The starting design is an 87-residue minibinder that lays two helices against small ribosomal subunit protein bS16. The structures described here are all predictions, and every outcome is inferred from them, with nothing measured in the laboratory.

Target sequence: MLKLRLTRLGDKKRPSYRIVAMEALSKRDGGAIAYLGNYFPLEDSKVVLKEEEILNYLKNGAQPTRTVKSILVKAGLWAKFEESKKK

Starting binder sequence: SSKMKKLAQESLSKLFNKYFDRYDKEVKPSQEDQFEDVFSKQLNKFVKVAKIVMKEKDEKKAKKILKKVNKEISKKFEKFFKKIKNQ

A model of the two together, with the target as the first chain:
């Protein structure tokens, strides 16, 4: 099962979480299979999202963590995913 | 404001990377939802406090606010990690 989750913050001047796809049962410290975007909590919760890739992972059953789901809801991408399920 | 933003950025990274590193080593897949509950709540708390800090003009006051919230957040994470040791 794939999960969509945040990674640890970078140490650069502009700290961000990466949003990644990874296996739920893999080792967490090196298991990312795809980079899906960035979340900047201290810049008005700015996000940079690979929207088509995220939607594709969601459609294929990837499970976002609570924090990632909240990010996707606020960005409007969760609504796009829900709409895509109706057809 | 630039200086206060840097203080908040450094504090966020230092505090949450510590517990993200512990997550990677100590949290089992069955405990991930419990960690996510703590993580999401504490991240939201930090972001709210950071907004106040970024508006603060007095560096000494800003550092005191950050120290207080870091202590509170650390206490919640330490309680969680102690709890899962007994599972």
């Amino acid at each position: 099962m794939l999960k969509l989750r945040l990674t640890r913050l970078g140490d650069k001047k502009r700290p961000s979480y990466r949003i990644v796809a990874m296996e739920a049962l893999s080792k967490r410290d090196g298991g990312a299979i795809a980079y899906l975007g960035n979340y900047f909590p201290l810049e008005d919760s700015k996000v940079v999202l690979k929207e088509e890739e995220i939607l594709n992972y969601l459609k294929n059953g990837a499970q976002p963590t609570r924090t990632v789901k909240s990010i996707l809801v606020k960005a409007g991408l969760w609504a796009k995913f829900e709409e895509s399920k109706k057809k | 404001s630039s200086k206060m933003k840097k203080l908040a950025q450094e504090s966020l990274s230092k505090l949450f990377n510590k517990y993200f590193d512990r997550y990677d080593k100590e949290v089992k897949p069955s405990q991930e939802d419990q960690f996510e509950d703590v993580f999401s709540k504490q991240l939201n708390k930090f972001v709210k406090v950071a907004k106040i800090v970024m508006k603060e003009k007095d560096e000494k006051k800003a550092k005191k606010i950050l120290k207080k919230v870091n202590k509170e957040i650390s206490k919640k994470f330490e309680k969680f990690f102690k709890k899962i040791k007994n599972q």

On the binder's first helix, Gln9 and Leu12 rest against target Leu42, Asn17 hydrogen-bonds to the backbone of target Leu9, and Asp21 forms a salt bridge with target Arg8. On its second helix, Glu36 hydrogen-bonds to target Thr67, Asp37 pairs with target Arg66, and Phe39 and Leu43 lie against target Tyr17. Each mutant is built on, and compared with, the best design so far, called the template.

## Mutant 1

What happens with V27D in the binder's loop and F46L in its second helix?

Prediction: The modelled interaction is essentially unchanged, and the template stays. Asp27 reaches target Lys27, whereas valine had no steady partner. Leu46 settles against target Leu42, which phenylalanine only grazed. Both pairings make chemical sense, yet together they bring no clear gain.

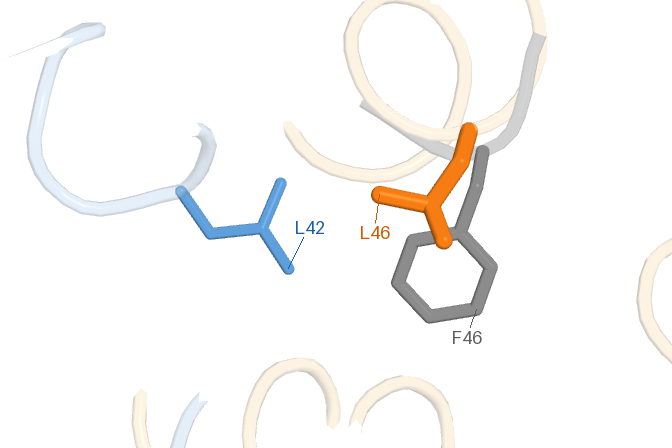
F46L beside target Leu42, with the old side chain in gray, the new one in orange and target residues in blue. The close-ups each come from a single predicted structure, whose polar contacts are dashed; the discussion ignores those that don't recur across predictions.

## Mutant 2

How does L43M, in the second helix, fare?

Prediction: It comes out behind in the prediction. Methionine keeps leucine's contact with target Tyr17 and adds target Pro41, but binder Phe39 loses touch with target Leu6. A longer, more flexible side chain may disturb the neighboring hydrophobic fit.

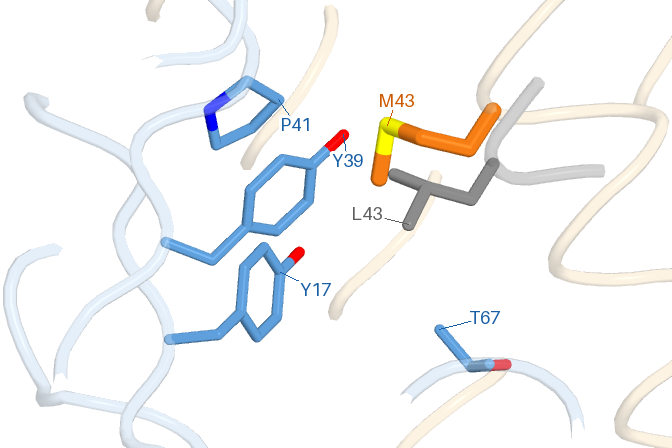
L43M with target Tyr17, Tyr39, Pro41 and Thr67.

## Mutant 3

What does L43W do at the same position?

Prediction: Tryptophan is predicted to diminish binding. It extends beyond target Tyr17 to Leu6, Tyr39, Pro41 and Thr67. Meanwhile, binder Phe39, Phe20 and Asn17 lose contact with target Leu6, Thr7 and Arg8, respectively. The large ring seems to gain its reach at other residues' expense.

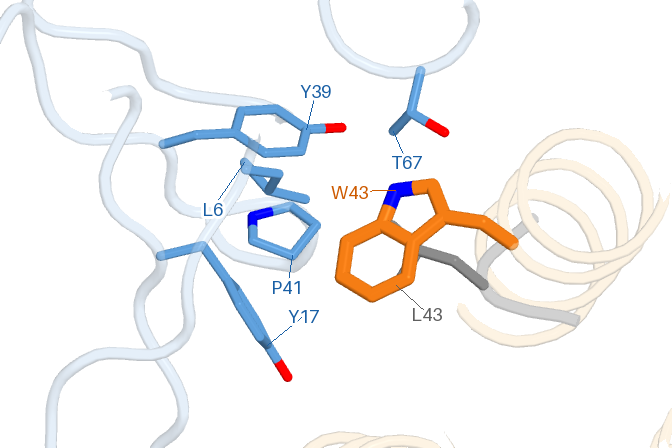
L43W with target Leu6, Tyr17, Tyr39, Pro41 and Thr67.

## Mutant 4

What follows from V47I, farther along the second helix?

Prediction: Computed binding holds level, so the substitution is not kept. Isoleucine's extra carbon turns a glancing contact with target Pro41 into a closer one, apparently too small a change to matter here.

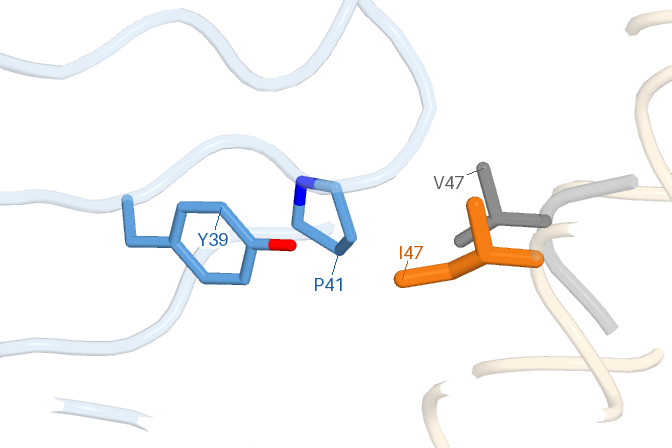
V47I with target Tyr39 and Pro41.

## Mutant 5

How do A8D in the first helix and P29L in the second perform together?

Prediction: The pair is computed to be unfavorable. Ala8 brushed target Leu42, while Asp8 has no stable contact. Pro29 lay lightly against target Ala24 and Leu25, and leucine only skims Ala24. Binder Phe20 also loses target Thr7 and Arg8. A charge near a nonpolar patch or the loss of proline's rigidity could be responsible.

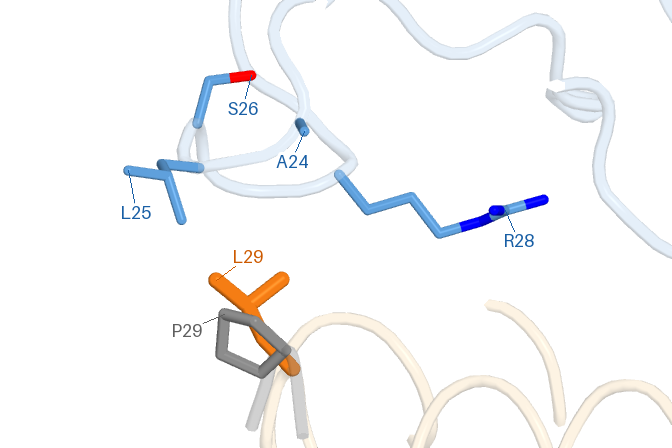
P29L with target Ala24, Leu25, Ser26 and Arg28.

## Mutant 6

What is the effect of F16M with N17Y, both in the first helix?

Prediction: The modelled interaction gets much weaker, and the binder can no longer be placed reliably. Phe16 had only slight contact with target Leu9 and Tyr17, while Asn17 touched target Arg8 and hydrogen-bonded to the Leu9 backbone. Tyrosine may be too bulky there, though the methionine could also contribute.

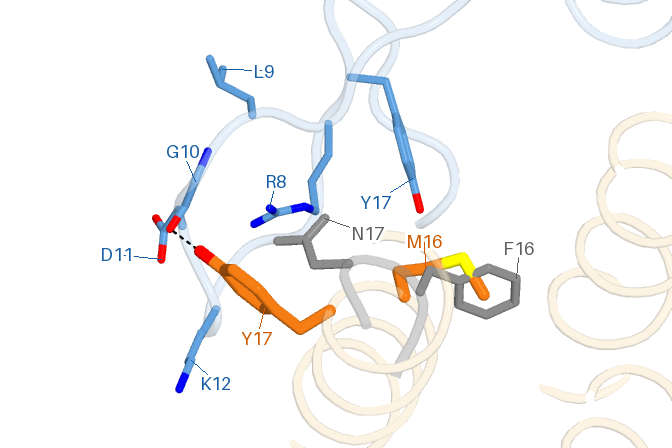
N17Y and F16M with target Arg8, Leu9, Gly10, Asp11, Lys12 and Tyr17.

## Mutant 7

What does S40H, in the second helix, bring?

Prediction: It is predicted to boost binding and becomes the template. Serine hardly reached target Arg66 and Thr67, whereas histidine lies against both and hydrogen-bonds to Thr67. Its polar ring plausibly fills a gap on this polar surface. Binder Asp33 also gains a salt bridge with target Lys3.

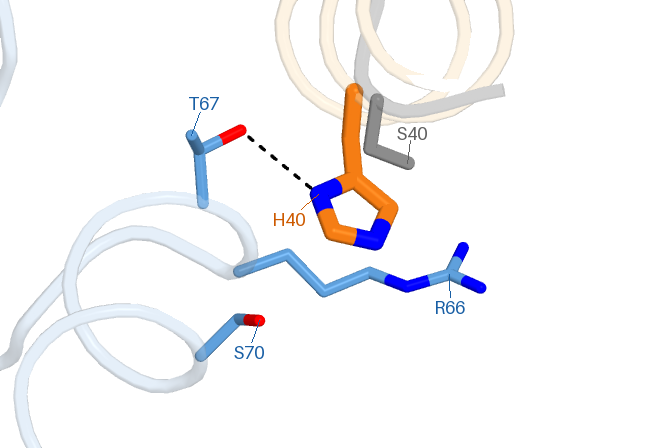
S40H with target Arg66, Thr67 and Ser70.

## Mutant 8

How does the template respond to D21Q in the first helix and F39V in the second?

Prediction: This mutant falls far behind in the prediction, with no trustworthy bound arrangement. Glutamine lacks the charge that paired Asp21 with target Arg8. Valine is much smaller than the ring that spanned target Leu6, Tyr17 and Thr67. Either loss could explain the result.

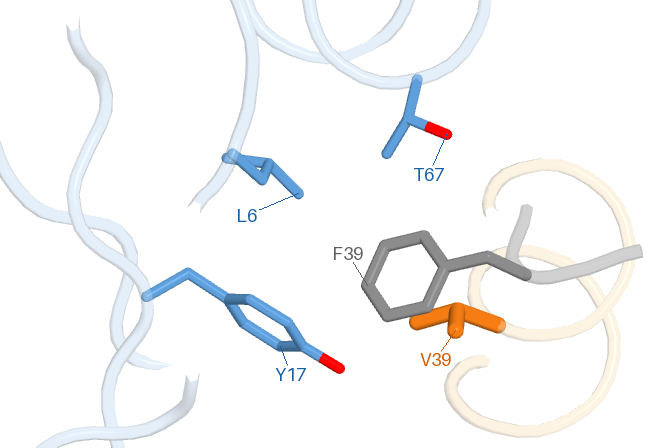
F39V with target Leu6, Tyr17 and Thr67.

## Mutant 9

What comes of D37L and H40R, both in the second helix?

Prediction: Together they weaken the modelled interaction. Leu37 still touches target Arg66 but cannot form aspartate's salt bridge. Arg40 merely skims target Thr67 and Ser70, giving up histidine's close fit and hydrogen bond. Removing a negative charge and adding a positive one probably suits the surroundings of target Arg66 poorly.

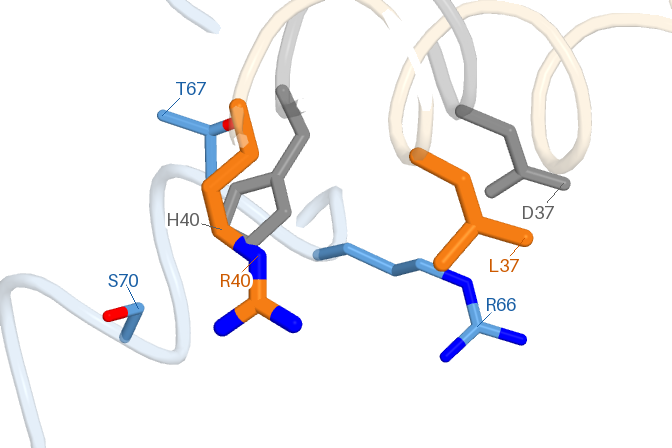
H40R and D37L with target Arg66, Thr67 and Ser70.

## Mutant 10

How does N17G, in the first helix, compare?

Prediction: Glycine is computed to be unfavorable. Its backbone hydrogen-bonds to target Arg8, but asparagine's side-chain contacts and bond to the target Leu9 backbone disappear. Binder Leu12 and Leu43 also lose contact with target Leu9 and Tyr17, respectively. Glycine may additionally loosen the helix.

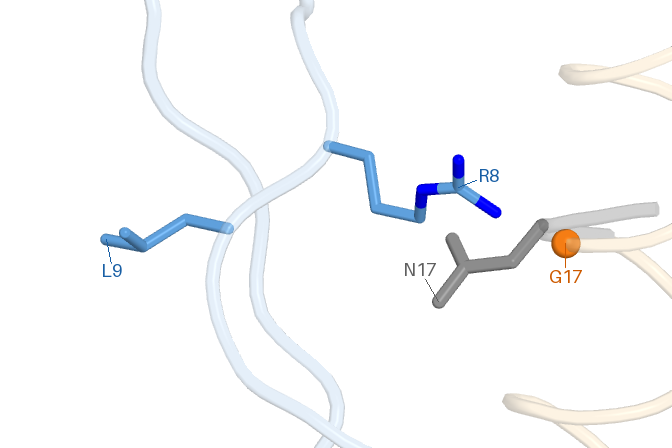
N17G with target Arg8 and Leu9.

## Mutant 11

What results from E36L with L43F in the second helix?

Prediction: Predicted binding drops sharply, and the binder's placement becomes uncertain. Glu36 lay against target Thr65, and Leu43 against target Tyr17. Leu36 puts a nonpolar group on a polar surface, while Phe43 enlarges a position where methionine and tryptophan already fared poorly. Their effects cannot be separated.

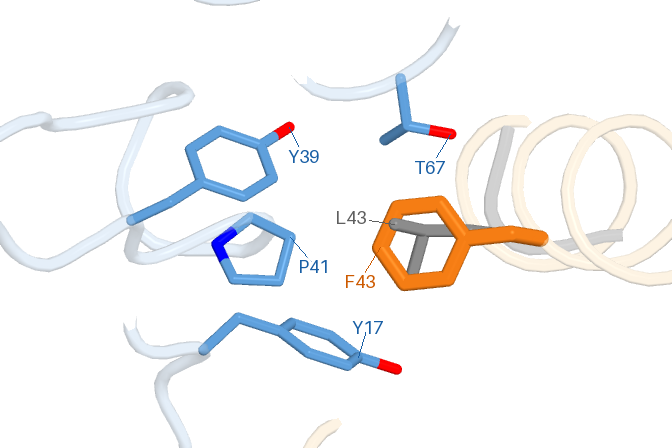
L43F with target Tyr17, Tyr39, Pro41 and Thr67.

## Mutant 12

What do Q9Y and L12Y do in the first helix?

Prediction: The modelled interaction gets much stronger, and both enter the template. Tyr9 keeps glutamine's contacts with target Pro15 and Leu42 and adds Arg14. Tyr12 also retains those two partners, but trades target Leu9 for contact and a hydrogen bond with target Tyr17. Tyrosine offers a broad ring with a polar tip, which seems to suit this patch. Binder Asn17 shifts from target Leu9 to a hydrogen bond with Arg8, and binder Asp24 gains a salt bridge to the same arginine.

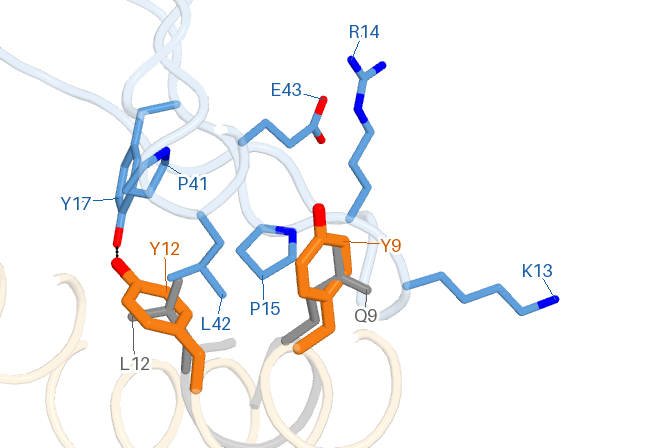
Q9Y and L12Y with target Lys13, Arg14, Pro15, Tyr17, Pro41, Leu42 and Glu43.

## Mutant 13

How does F39L fare alongside V47I in the second helix?

Prediction: The pair comes out well behind in the prediction. Leu39 holds none of phenylalanine's contacts with target Leu6, Tyr17 and Thr67, and binder Glu36 loses its hydrogen bonds to target Arg66 and Thr67. Ile47 touches target Pro41, as valine did. Since V47I alone was neutral on an earlier template, the missing ring is the likelier cause.

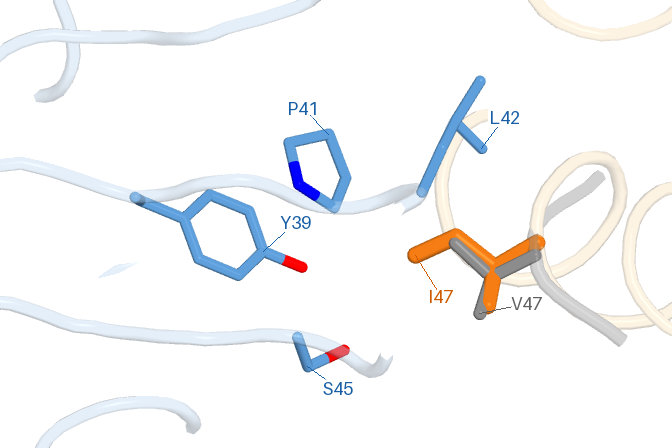
V47I with target Tyr39, Pro41, Leu42 and Ser45.

## Mutant 14

What happens when Y9Q restores the first helix's original glutamine?

Prediction: Computed binding scarcely moves, and the template keeps Tyr9. Glutamine gives up target Arg14 but retains Pro15 and Leu42, and binder Met54 gains contact with target Leu42. This suggests that Tyr12 supplied most of the gain in mutant 12.

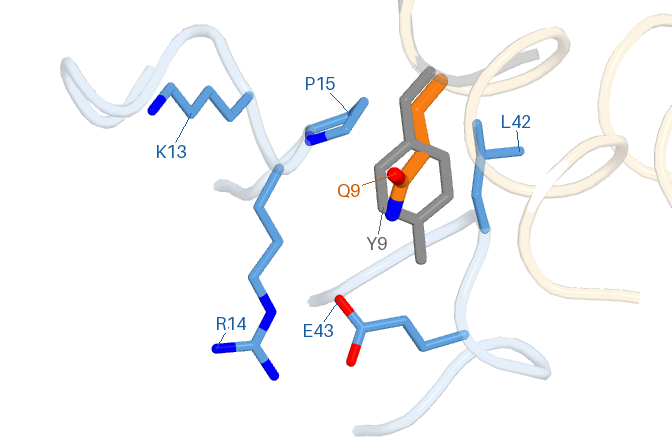
Y9Q with target Lys13, Arg14, Pro15, Leu42 and Glu43.

## Mutant 15

What is the outcome of D37S with L43F in the second helix?

Prediction: The combination is computed to be strongly unfavorable, leaving no dependable model of the complex. In this template, Asp37 only brushes target Arg66, while Leu43 nestles against target Tyr39 and Pro41. Phe43 is shared with mutant 11, which points toward crowding, although it is never tested alone.

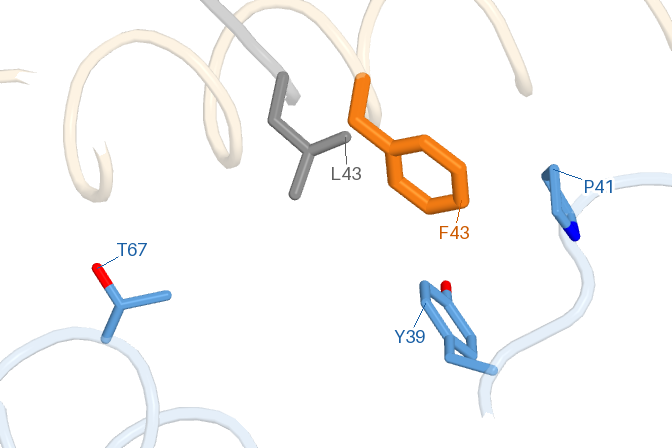
L43F with target Tyr39, Pro41 and Thr67.

## Mutant 16

How do E36D and V47I, in the second helix, work together?

Prediction: They come out ahead in the prediction and are carried forward. Like glutamate, Asp36 touches target Thr65 and hydrogen-bonds to the Arg66 backbone and to Thr67's backbone and side chain. Ile47 keeps valine's contact with target Pro41, while binder His40 loses its hydrogen bond to target Thr67. These contacts do not explain the gain. The shorter aspartate may be easier to hold in place, but its effect is not isolated.

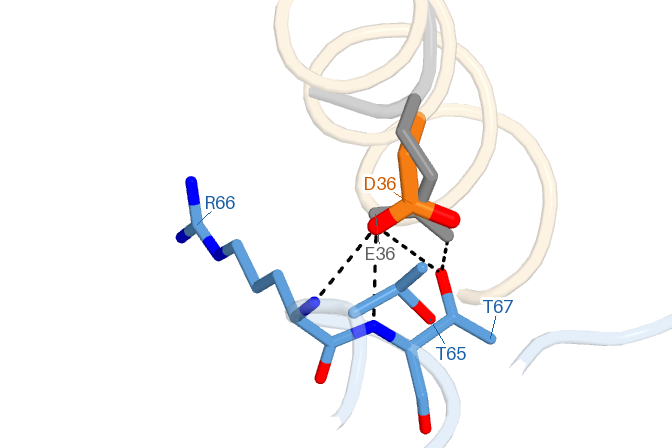
E36D with target Thr65, Arg66 and Thr67.

## Mutant 17

What follows from D24Y in the first helix with F39L in the second?

Prediction: This pairing is predicted to diminish binding. Tyr24 stays against target Arg28 but exchanges the salt bridge with target Arg8 for a backbone hydrogen bond. Leu39 loses phenylalanine's contact with target Tyr17 and only grazes Thr67. Both the lost charge and the lost ring may matter.

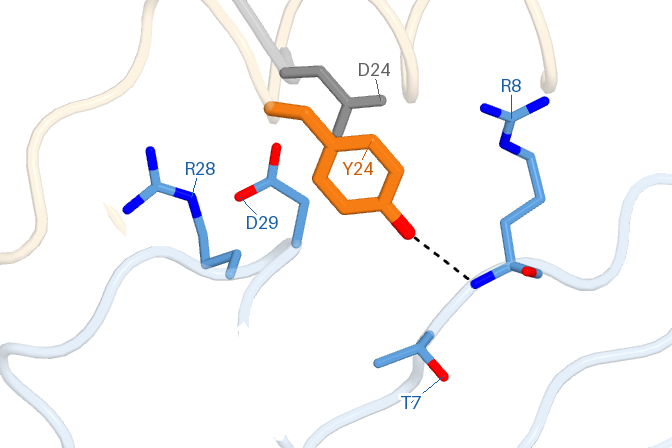
D24Y with target Thr7, Arg8, Arg28 and Asp29.

## Mutant 18

What do S13H and N17G do in the first helix?

Prediction: The modelled interaction gets markedly weaker. His13 still touches target Lys12 but swaps serine's bond to that backbone for one to target Arg8. Gly17 loses asparagine's hydrogen bond to Arg8, and binder Asp21 and Asp24 both lose their salt bridges to it. The polar network around this arginine appears to unravel.

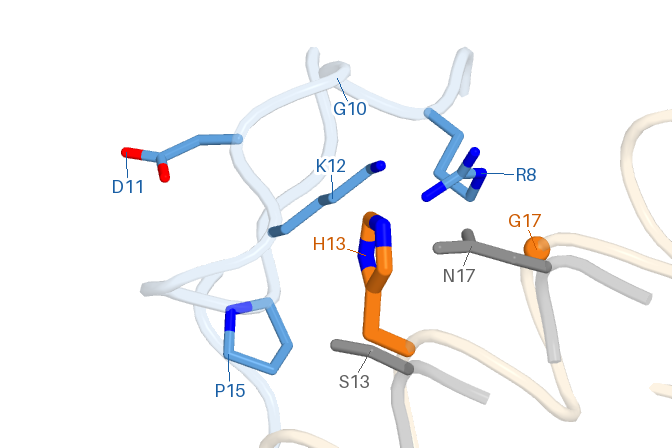
S13H and N17G with target Arg8, Gly10, Asp11, Lys12 and Pro15.

## The final design

Mutant 16 is the best overall, carrying Q9Y, L12Y, E36D, S40H and V47I. It comes out far ahead of the starting design in the prediction, with a confidently modelled interface.

Final binder sequence: SSKMKKLAYESYSKLFNKYFDRYDKEVKPSQEDQFDDVFHKQLNKFIKVAKIVMKEKDEKKAKKILKKVNKEISKKFEKFFKKIKNQ

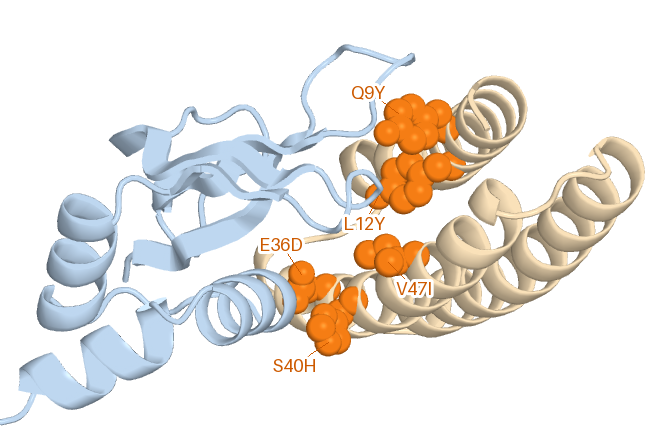
The final complex, with the target in pale blue, the binder in pale orange and side chains that differ from the start as orange spheres.

## What this target wants

On the binder's first helix, the predictions favor tyrosine at position 12, covering target Pro15 and Leu42 and hydrogen-bonding to target Tyr17. Position 9 accepts glutamine or tyrosine. Target Arg8 appears best served by binder Asn17, Asp21 and Asp24, with Ser13 bonding to the backbone of target Lys12.

On the second helix, they favor an aromatic ring at position 39 against target Tyr17 and Thr67, and leucine at 43 beside target Tyr39 and Pro41, with valine or isoleucine at 47. Around target Thr65, Arg66 and Thr67, the preferred set is histidine at 40 with acidic residues at 36 and 37.

The predictions argue against glycine at binder position 17 and against methionine or aromatic residues at 43. Shrinking Phe39 or removing the acidic side chains facing target arginines also looks costly, though that evidence comes only from paired substitutions.